# A nanobody against the ribosome hibernation factor Hpf

Let's begin with the surface our nanobody covers on Hpf, the ribosome hibernation promoting factor from Oleiagrimonas sp. It is a patch of helical side chains, many of them hydrophobic, bordered by strand residues and by loops carrying charges and histidines.

Here is the target: MQLNVTGHHIEVTESLRDYINSKFERLERHFDKVTSVNVILNVEKHDQKAEATLNLKGNKIFAEAINGDMYASIDALIDKLDRQICKHKEKITDHHRSEGGLKKQEQIEDQI

And here is the starting nanobody: EVQLVESGGGLVQAGGSLRLSCVASGITISNRAIAWYRQPPGNERDWVATIKEPHPLYADSVKGRFTVSRDNAKNTLYLQMNSLEPEDTATYYCWDSKDKIWGQGTLVTVSS

A model of the two together, with the target as the first chain:
């Protein structure tokens, strides 16, 4: 899994990169089809936002979370991604039963 | 009652150092995200650093010059500021993310 982390108004230190990598490694253990992850951290005034795009063989999953502290935003981001990956796996499983395949659909939530 | 009290501000020449303290009462800081913010004259408060876990977070504007730490026995958060520049002039506040409580602030003035 390739991990890229970009920060806006927050320093992306090796320690922060290692912290984020450890969170995404737990996610990857459940879903071994993740090829790459792009994480963007943004701090604006009081808002601390974490967002990520996961690349899964031919699909992309996106989530974001905003909180007053970045630790909470990263944790919420991981929880959202986990839920979307589970939803994606359910679509793949249902594909074998459908005559034309069901439309893929991703939900994007913006929470403060 | 939850209170945060900052101290250690003062006048310092560019290139100098200061250590700020934030003494907490009514809460135990060891399991919380506690942050330093600063408000430059005539501007809004800007995030500086946060600590909750062994991986502190820093604004890119303080780029390796500031270190946040804590002493759980004294229930105190510290901000070590090195290589100070005139742009670091601000009132510095600590902030508790859980109860959303601000300290009263301590003024830091960096002269050229």
């Amino acid at each position: 899994m390739q991990l890229n982390v970009t920060g806006h108004h927050i320093e992306v230190t090796e320690s922060l990169r290692d912290y984020i990598n450890s969170k995404f490694e737990r996610l990857e253990r459940h879903f071994d089809k993740v090829t790459s992850v792009n994480v963007i951290l943004n701090v604006e005034k009081h808002d601390q936002k974490a967002e990520a795009t996961l690349n899964l063989k031919g699909n992309k999953i996106f989530a974001e979370a905003i909180n007053g502290d970045m630790y909470a935003s990263i944790d919420a981001l991981i929880d959202k991604l986990d839920r979307q990956i589970c939803k994606h796996k359910e679509k793949i499983t249902d594909h074998h039963r459908s005559e034309g395949g069901l439309k893929k659909q991703e939900q994007i939530e913006d929470q403060i | 009652e939850v209170q945060l009290v900052e101290s250690g501000g003062g006048l310092v020449q560019a290139g100098g150092s200061l250590r700020l303290s934030c003494v907490a009462s009514g809460i135990t800081i060891s399991n919380r995200a506690i942050a330093w913010y600063r408000q430059p004259p005539g501007n809004e408060r800007d995030w500086v650093a946060t600590i909750k876990e062994p991986h502190p977070l820093y604004a890119d504007s303080v780029k390796g010059r500031f270190t946040v730490s804590r002493d759980n026995a004294k229930n105190t958060l510290y901000l070590q500021m090195n290589s100070l520049e005139p742009e670091d002039t601000a009132t510095y506040y600590c902030w508790d993310s859980k109860d959303k409580i601000w300290g009263q602030g301590t003024l830091v003035t960096v002269s050229s």

Nothing you will hear comes from an assay: the structures and all effects on binding are a model's predictions. Numbering runs sequentially along each chain, without an antibody scheme. Every replacement is in the binder, and each design is compared with the current lead, at first the starting sequence.

## CDR2 and the helical patch

We start with L to V at position 57 and A to V at position 59, both in CDR2. Judged against the current lead, they confer greatly diminished predicted binding. In the lead, L57 rests against target L16, M70 and Y71, while A59 only grazes the loop from H9 to E11. Valine may reach too little at one site or crowd the other, but the model cannot place this variant with confidence.

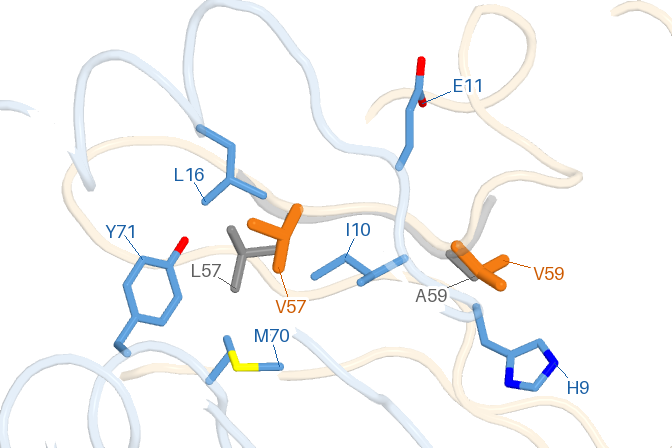
L to V at position 57 and A to V at position 59, laid onto the lead's pose near target I10, L16, M70 and Y71, with old side chains gray, new ones orange and target residues blue. Here and below, any dashes link polar atoms that lie close in one sampled model; some don't hold up in repeat predictions, and the text doesn't count them.

Next, grafting A to S at position 33 and E to S at position 53 onto the lead sharply loosens its predicted grip. In CDR1, S33 keeps alanine's packing on target D69 and adds a hydrogen bond, while position 53 makes no steady contact before or after. Framework Y37 loses its hydrogen bond to target H46, but these changes hardly explain so large a fall.

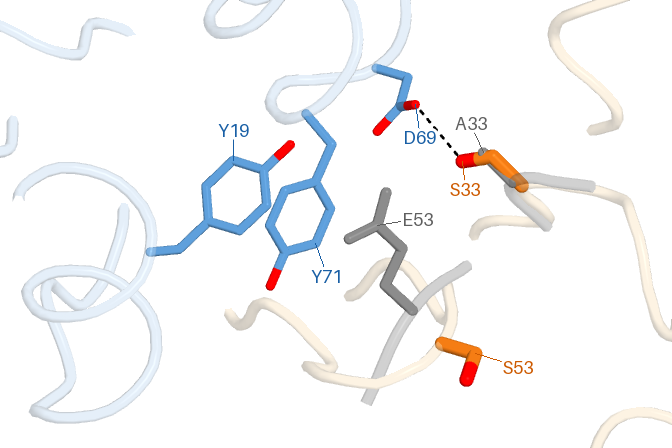
A to S at position 33 and E to S at position 53, with target Y19, D69 and Y71.

Now take L to F at position 57, Y to G at position 58 and A to S at position 59. Per the model, they probably enhance recognition of the target. F57 keeps leucine's partners and also reaches target I10, Y19 and I74. G58 preserves the backbone hydrogen bond to target E11, and S59 remains peripheral. Binder G64 gains a bond to E11, while packing on target K45 and H46 thins. A flat ring filling the hydrophobic patch is a plausible explanation, though the replacements arrive together. All three carry forward into the new lead.

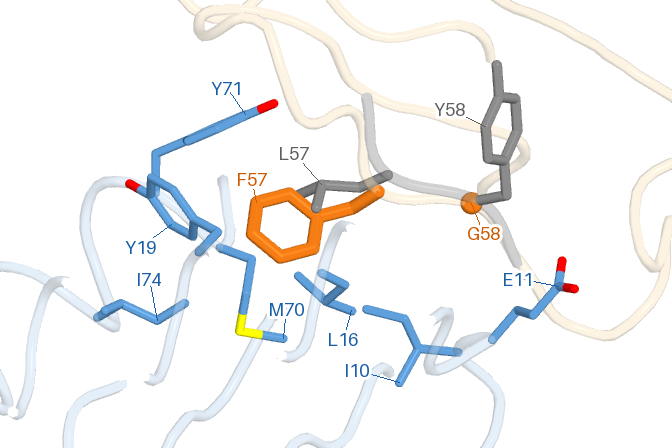
L to F at position 57 and Y to G at position 58, with target I10, E11, L16, Y19, M70, Y71 and I74.

## The loops around E11 and D69, and the patch between

What do G to D at position 58 and S to N at position 97 do to predicted binding? They reduce it greatly. In the lead, G58 pairs with the backbone of target E11, and S97 in CDR3 hydrogen-bonds to target D69. Aspartate might repel E11, and asparagine might fit serine's space poorly, but there is no reliable pose to check.

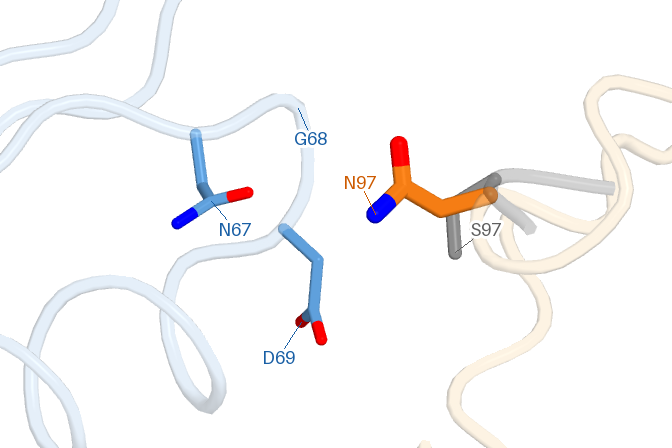
S to N at position 97, with target N67, G68 and D69.

Our next design combines A to W at position 33, F to M at position 57 and S to T at position 59. Against the lead, it shows much weaker predicted binding. It puts a bulky ring where alanine meets target D69, removes the ring from the hydrophobic patch, and adds a branch beside target I10. With the docking uncertain, we cannot assign blame.

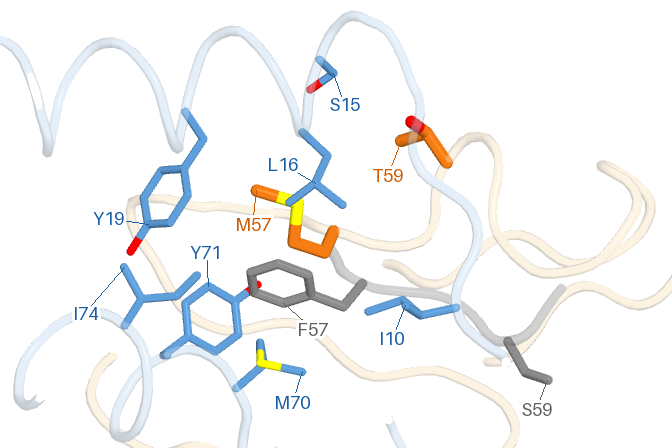
F to M at position 57 and S to T at position 59, laid onto the lead's pose near target I10, L16, Y19, M70 and Y71.

Bringing in T to S at position 50, G to N at position 58 and S to T at position 97 loosens the modelled grip considerably. N58 and T97 keep their predecessors' hydrogen bonds. But S50, lacking threonine's methyl group, nearly loses target Y71, while binder F57 leaves target I10 and binder E53 leaves target Y19. Poorer packing may outweigh the small gains elsewhere.

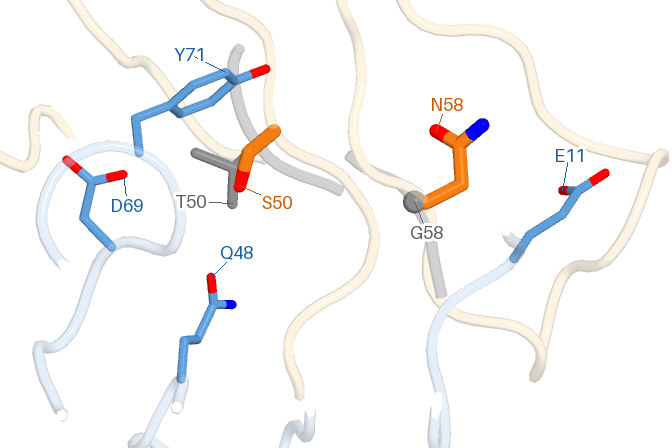
G to N at position 58 and T to S at position 50, with target E11, Q48, D69 and Y71.

Consider T to S at position 50, F to H at position 57 and S to G at position 97. The model suggests that they severely impair recognition. Serine offers target Y71 less surface, histidine brings polarity to the hydrophobic patch, and glycine has no hydroxyl for target D69. These are chemical expectations, since no convincing complex emerges.

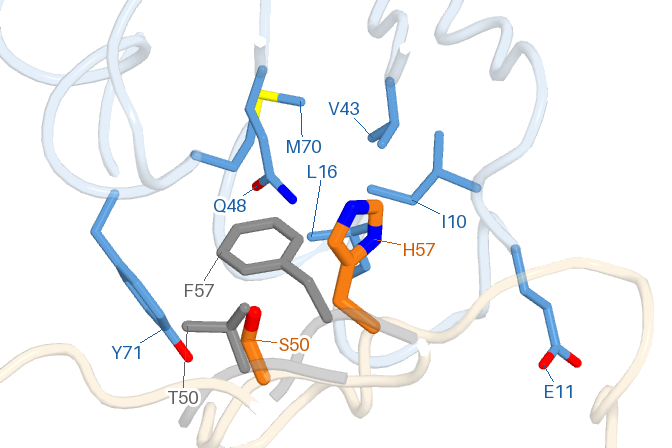
F to H at position 57 and T to S at position 50, laid onto the lead's pose near target I10, L16, M70 and Y71.

With P to A at position 56, F to L at position 57 and S to R at position 97, predicted binding drops steeply. Position 56 stays at the fringe of target Y71. L57 retreats to leucine's original contacts, and binder T50 and K52 lose Y71. You might expect R97 to form a salt bridge with target D69, but it bonds to target N67 and lies against G68 instead.

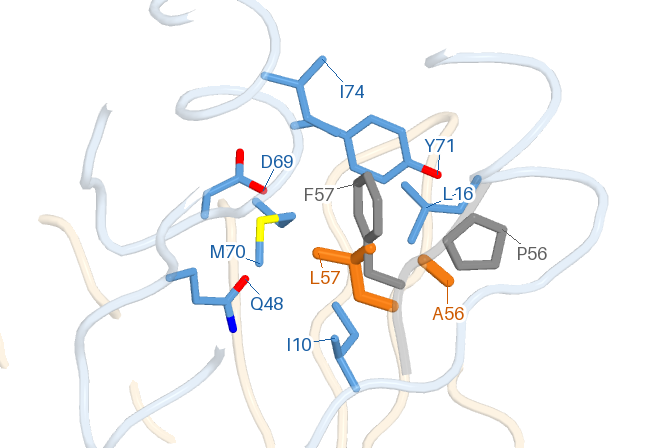
F to L at position 57 and P to A at position 56, with target I10, L16, M70, Y71 and I74.

Then come F to W at position 57 and W to H at position 95, which confer far weaker computed binding than the lead. The pose shifts. W57 reaches target Q48 and D69 but gives up L16, Y19 and I74, and H95 in CDR3 loses tryptophan's contact with target G68. The larger ring may not fit where phenylalanine sits, although H95 could also contribute.

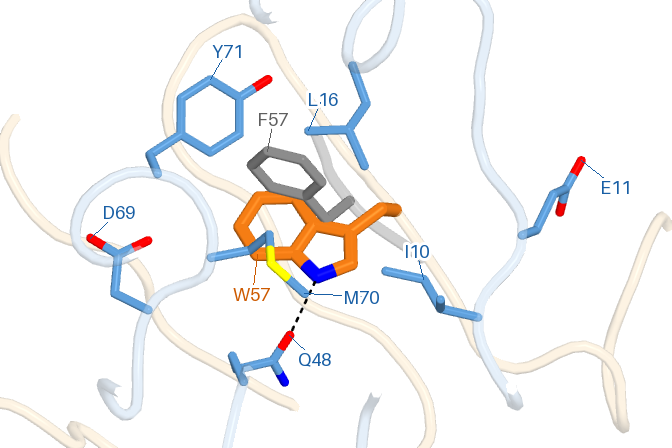
F to W at position 57, with target I10, L16, Q48, D69, M70 and Y71.

Placing A to L at position 33 and S to N at position 97 on the lead greatly weakens its predicted hold. Both original side chains are small and touch target D69, and both replacements are larger. Crowding is a reasonable guess, but the model settles on no dependable pose.

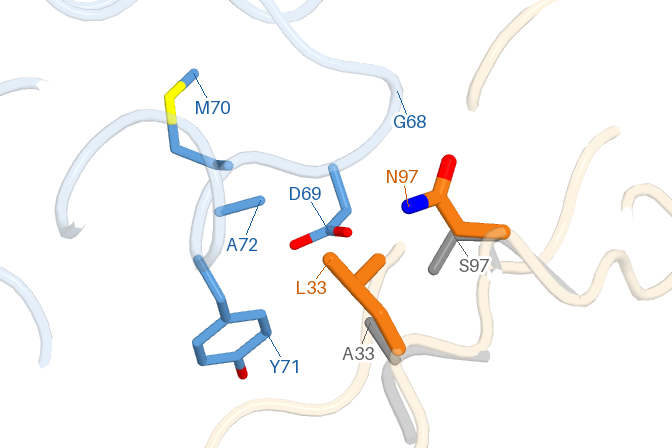
A to L at position 33 and S to N at position 97, laid onto the lead's pose near target G68, D69 and Y71.

## The face around Y19 and Y71

Now we try P to E at position 54, F to A at position 57 and G to Y at position 58. According to the model, they probably impair recognition, by a clear but moderate margin. Of the hydrophobic patch, A57 touches only target Y71, while Y58 keeps the backbone bond to target E11. Position 54 gains a backbone bond to target S15, and binder K52 a salt bridge to target D75. These additions may partly offset the missing ring.

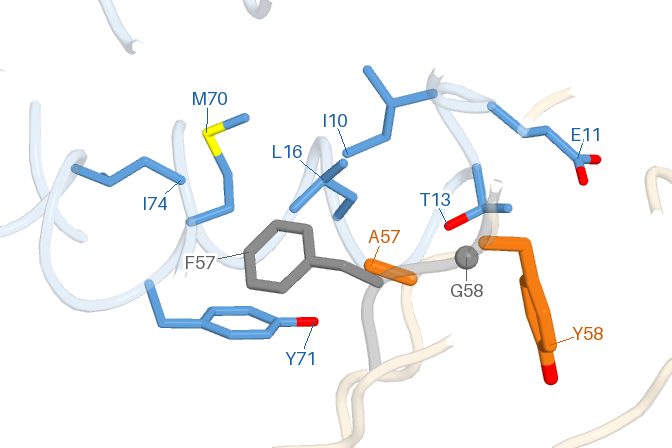
F to A at position 57 and G to Y at position 58, with target I10, E11, L16, M70, Y71 and I74.

The effect of A to F at position 33, I to F at position 51 and P to W at position 56 is a large reduction in predicted binding. In the lead, A33 meets target D69, and the other two just brush target Y71. So much aromatic bulk could obstruct docking or distort CDR2, though the variant's placement is too uncertain to tell.

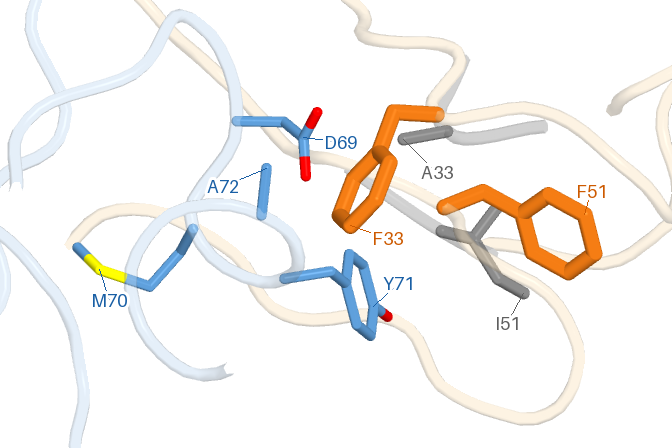
A to F at position 33 and I to F at position 51, laid onto the lead's pose near target D69, M70 and Y71.

Compared with the lead, R to K at position 32, E to K at position 53 and S to A at position 59 confer much poorer predicted binding. R32 has no steady target contact and S59 very little, whereas E53 lies against target Y19 and Y71. That makes the charge reversal a suspect, without a trustworthy pose to confirm it.

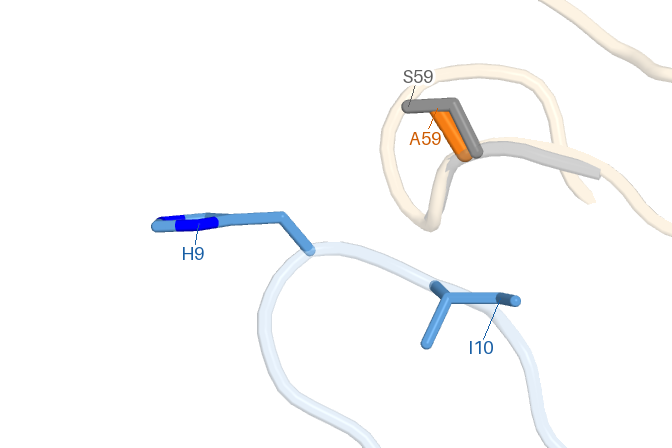
S to A at position 59, laid onto the lead's pose near target H9 and I10.

Adding E to A at position 53 and G to Q at position 58 markedly loosens the computed grip. Q58 keeps the backbone bond to target E11 and adds packing and another hydrogen bond there, although binder G64 loses its own. A53 no longer reaches target Y19 or Y71, which suggests that glutamate's length is useful here.

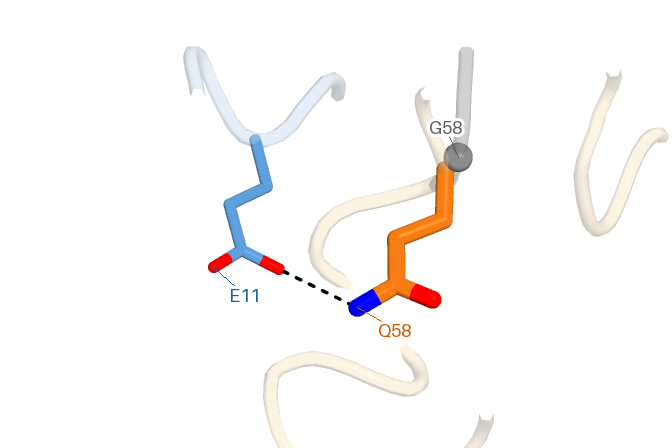
G to Q at position 58, with target E11.

Next are H to M at position 55 and G to K at position 58. The model indicates that they probably enhance recognition. M55 gives up histidine's hydrogen bond to target S15 but packs against S15, L16 and Y19, keeping its backbone bond to Y71. K58 retains the backbone pairing with target E11 and adds a salt bridge. Flexible hydrophobic packing and a complementary charge could each help. Both carry forward into the new lead.

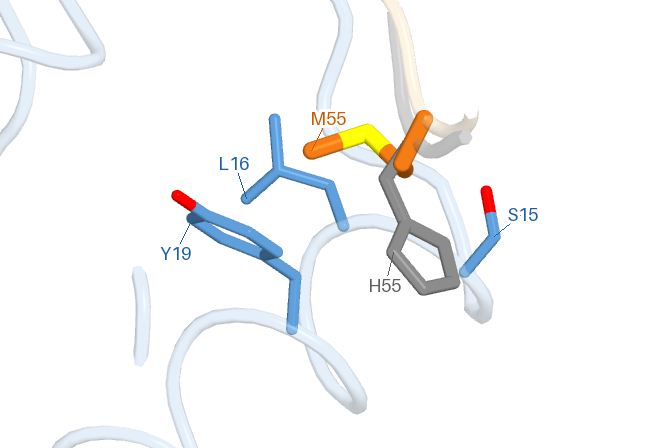
H to M at position 55, with target S15, L16 and Y19.

What about K to F at position 52 and M to V at position 55? They reduce predicted binding substantially. F52 keeps lysine's contacts with target Y71, but the shorter V55 no longer reaches target L16, and binder K58 loses its salt bridge to target E11. Reach may matter at position 55, though F52 is not ruled out.

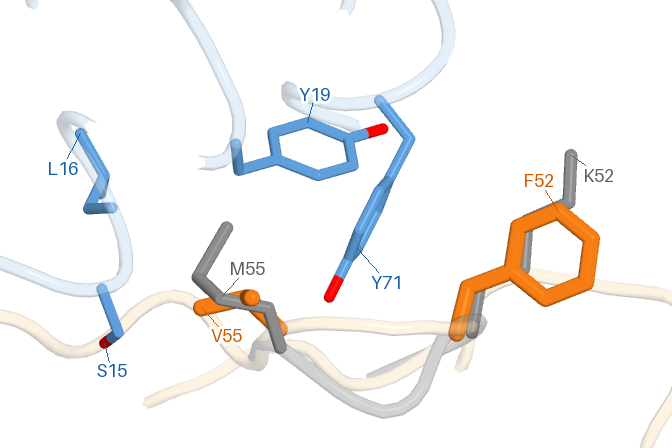
M to V at position 55 and K to F at position 52, with target S15, L16, Y19 and Y71.

Set against the lead, K to L at position 52, F to I at position 57 and K to Y at position 58 confer sharply diminished predicted binding. They alter a partner of target Y71, remove the ring from the patch, and take away the charge facing target E11. No credible pose lets us separate these effects.

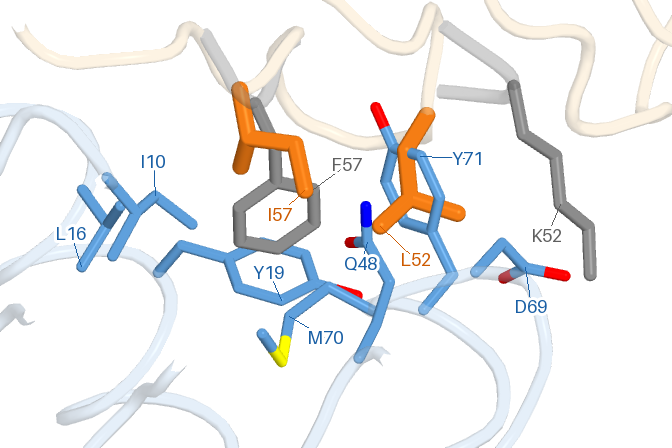
F to I at position 57 and K to L at position 52, laid onto the lead's pose near target I10, L16, Y19, M70 and Y71.

## The interface as a whole

The best design overall carries M55, F57, K58 and S59. It is predicted to bind far better than the start, with a confidently modelled interface.

Here is its sequence: EVQLVESGGGLVQAGGSLRLSCVASGITISNRAIAWYRQPPGNERDWVATIKEPMPFKSDSVKGRFTVSRDNAKNTLYLQMNSLEPEDTATYYCWDSKDKIWGQGTLVTVSS

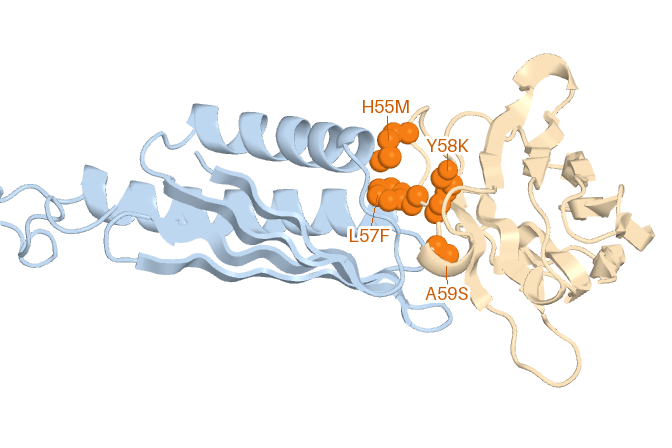
The whole final complex, with the target pale blue, the binder pale orange and side chains that differ from the start as orange spheres.

So what does Hpf want? The predictions favor phenylalanine at binder position 57, against target I10, L16, Y19, M70, Y71 and I74. Beside it, they favor a long, flexible hydrophobic side chain at 55 and a positive charge at 58, whose backbone pairs with target E11. Binder T50, K52 and E53 hold target Y71, while small A33 and hydrogen-bonding S97 meet target D69. Around these, binder W47 covers target I10, V43 and Q48, Y37 and W102 meet H46, E44 pairs with K45, and W95 rests on G68.

Because replacements always come in groups, the warnings are inferences. The predictions argue against bulk next to target D69, against shortening the side chains that reach Y19 and Y71, and against giving up F57, even for a larger ring.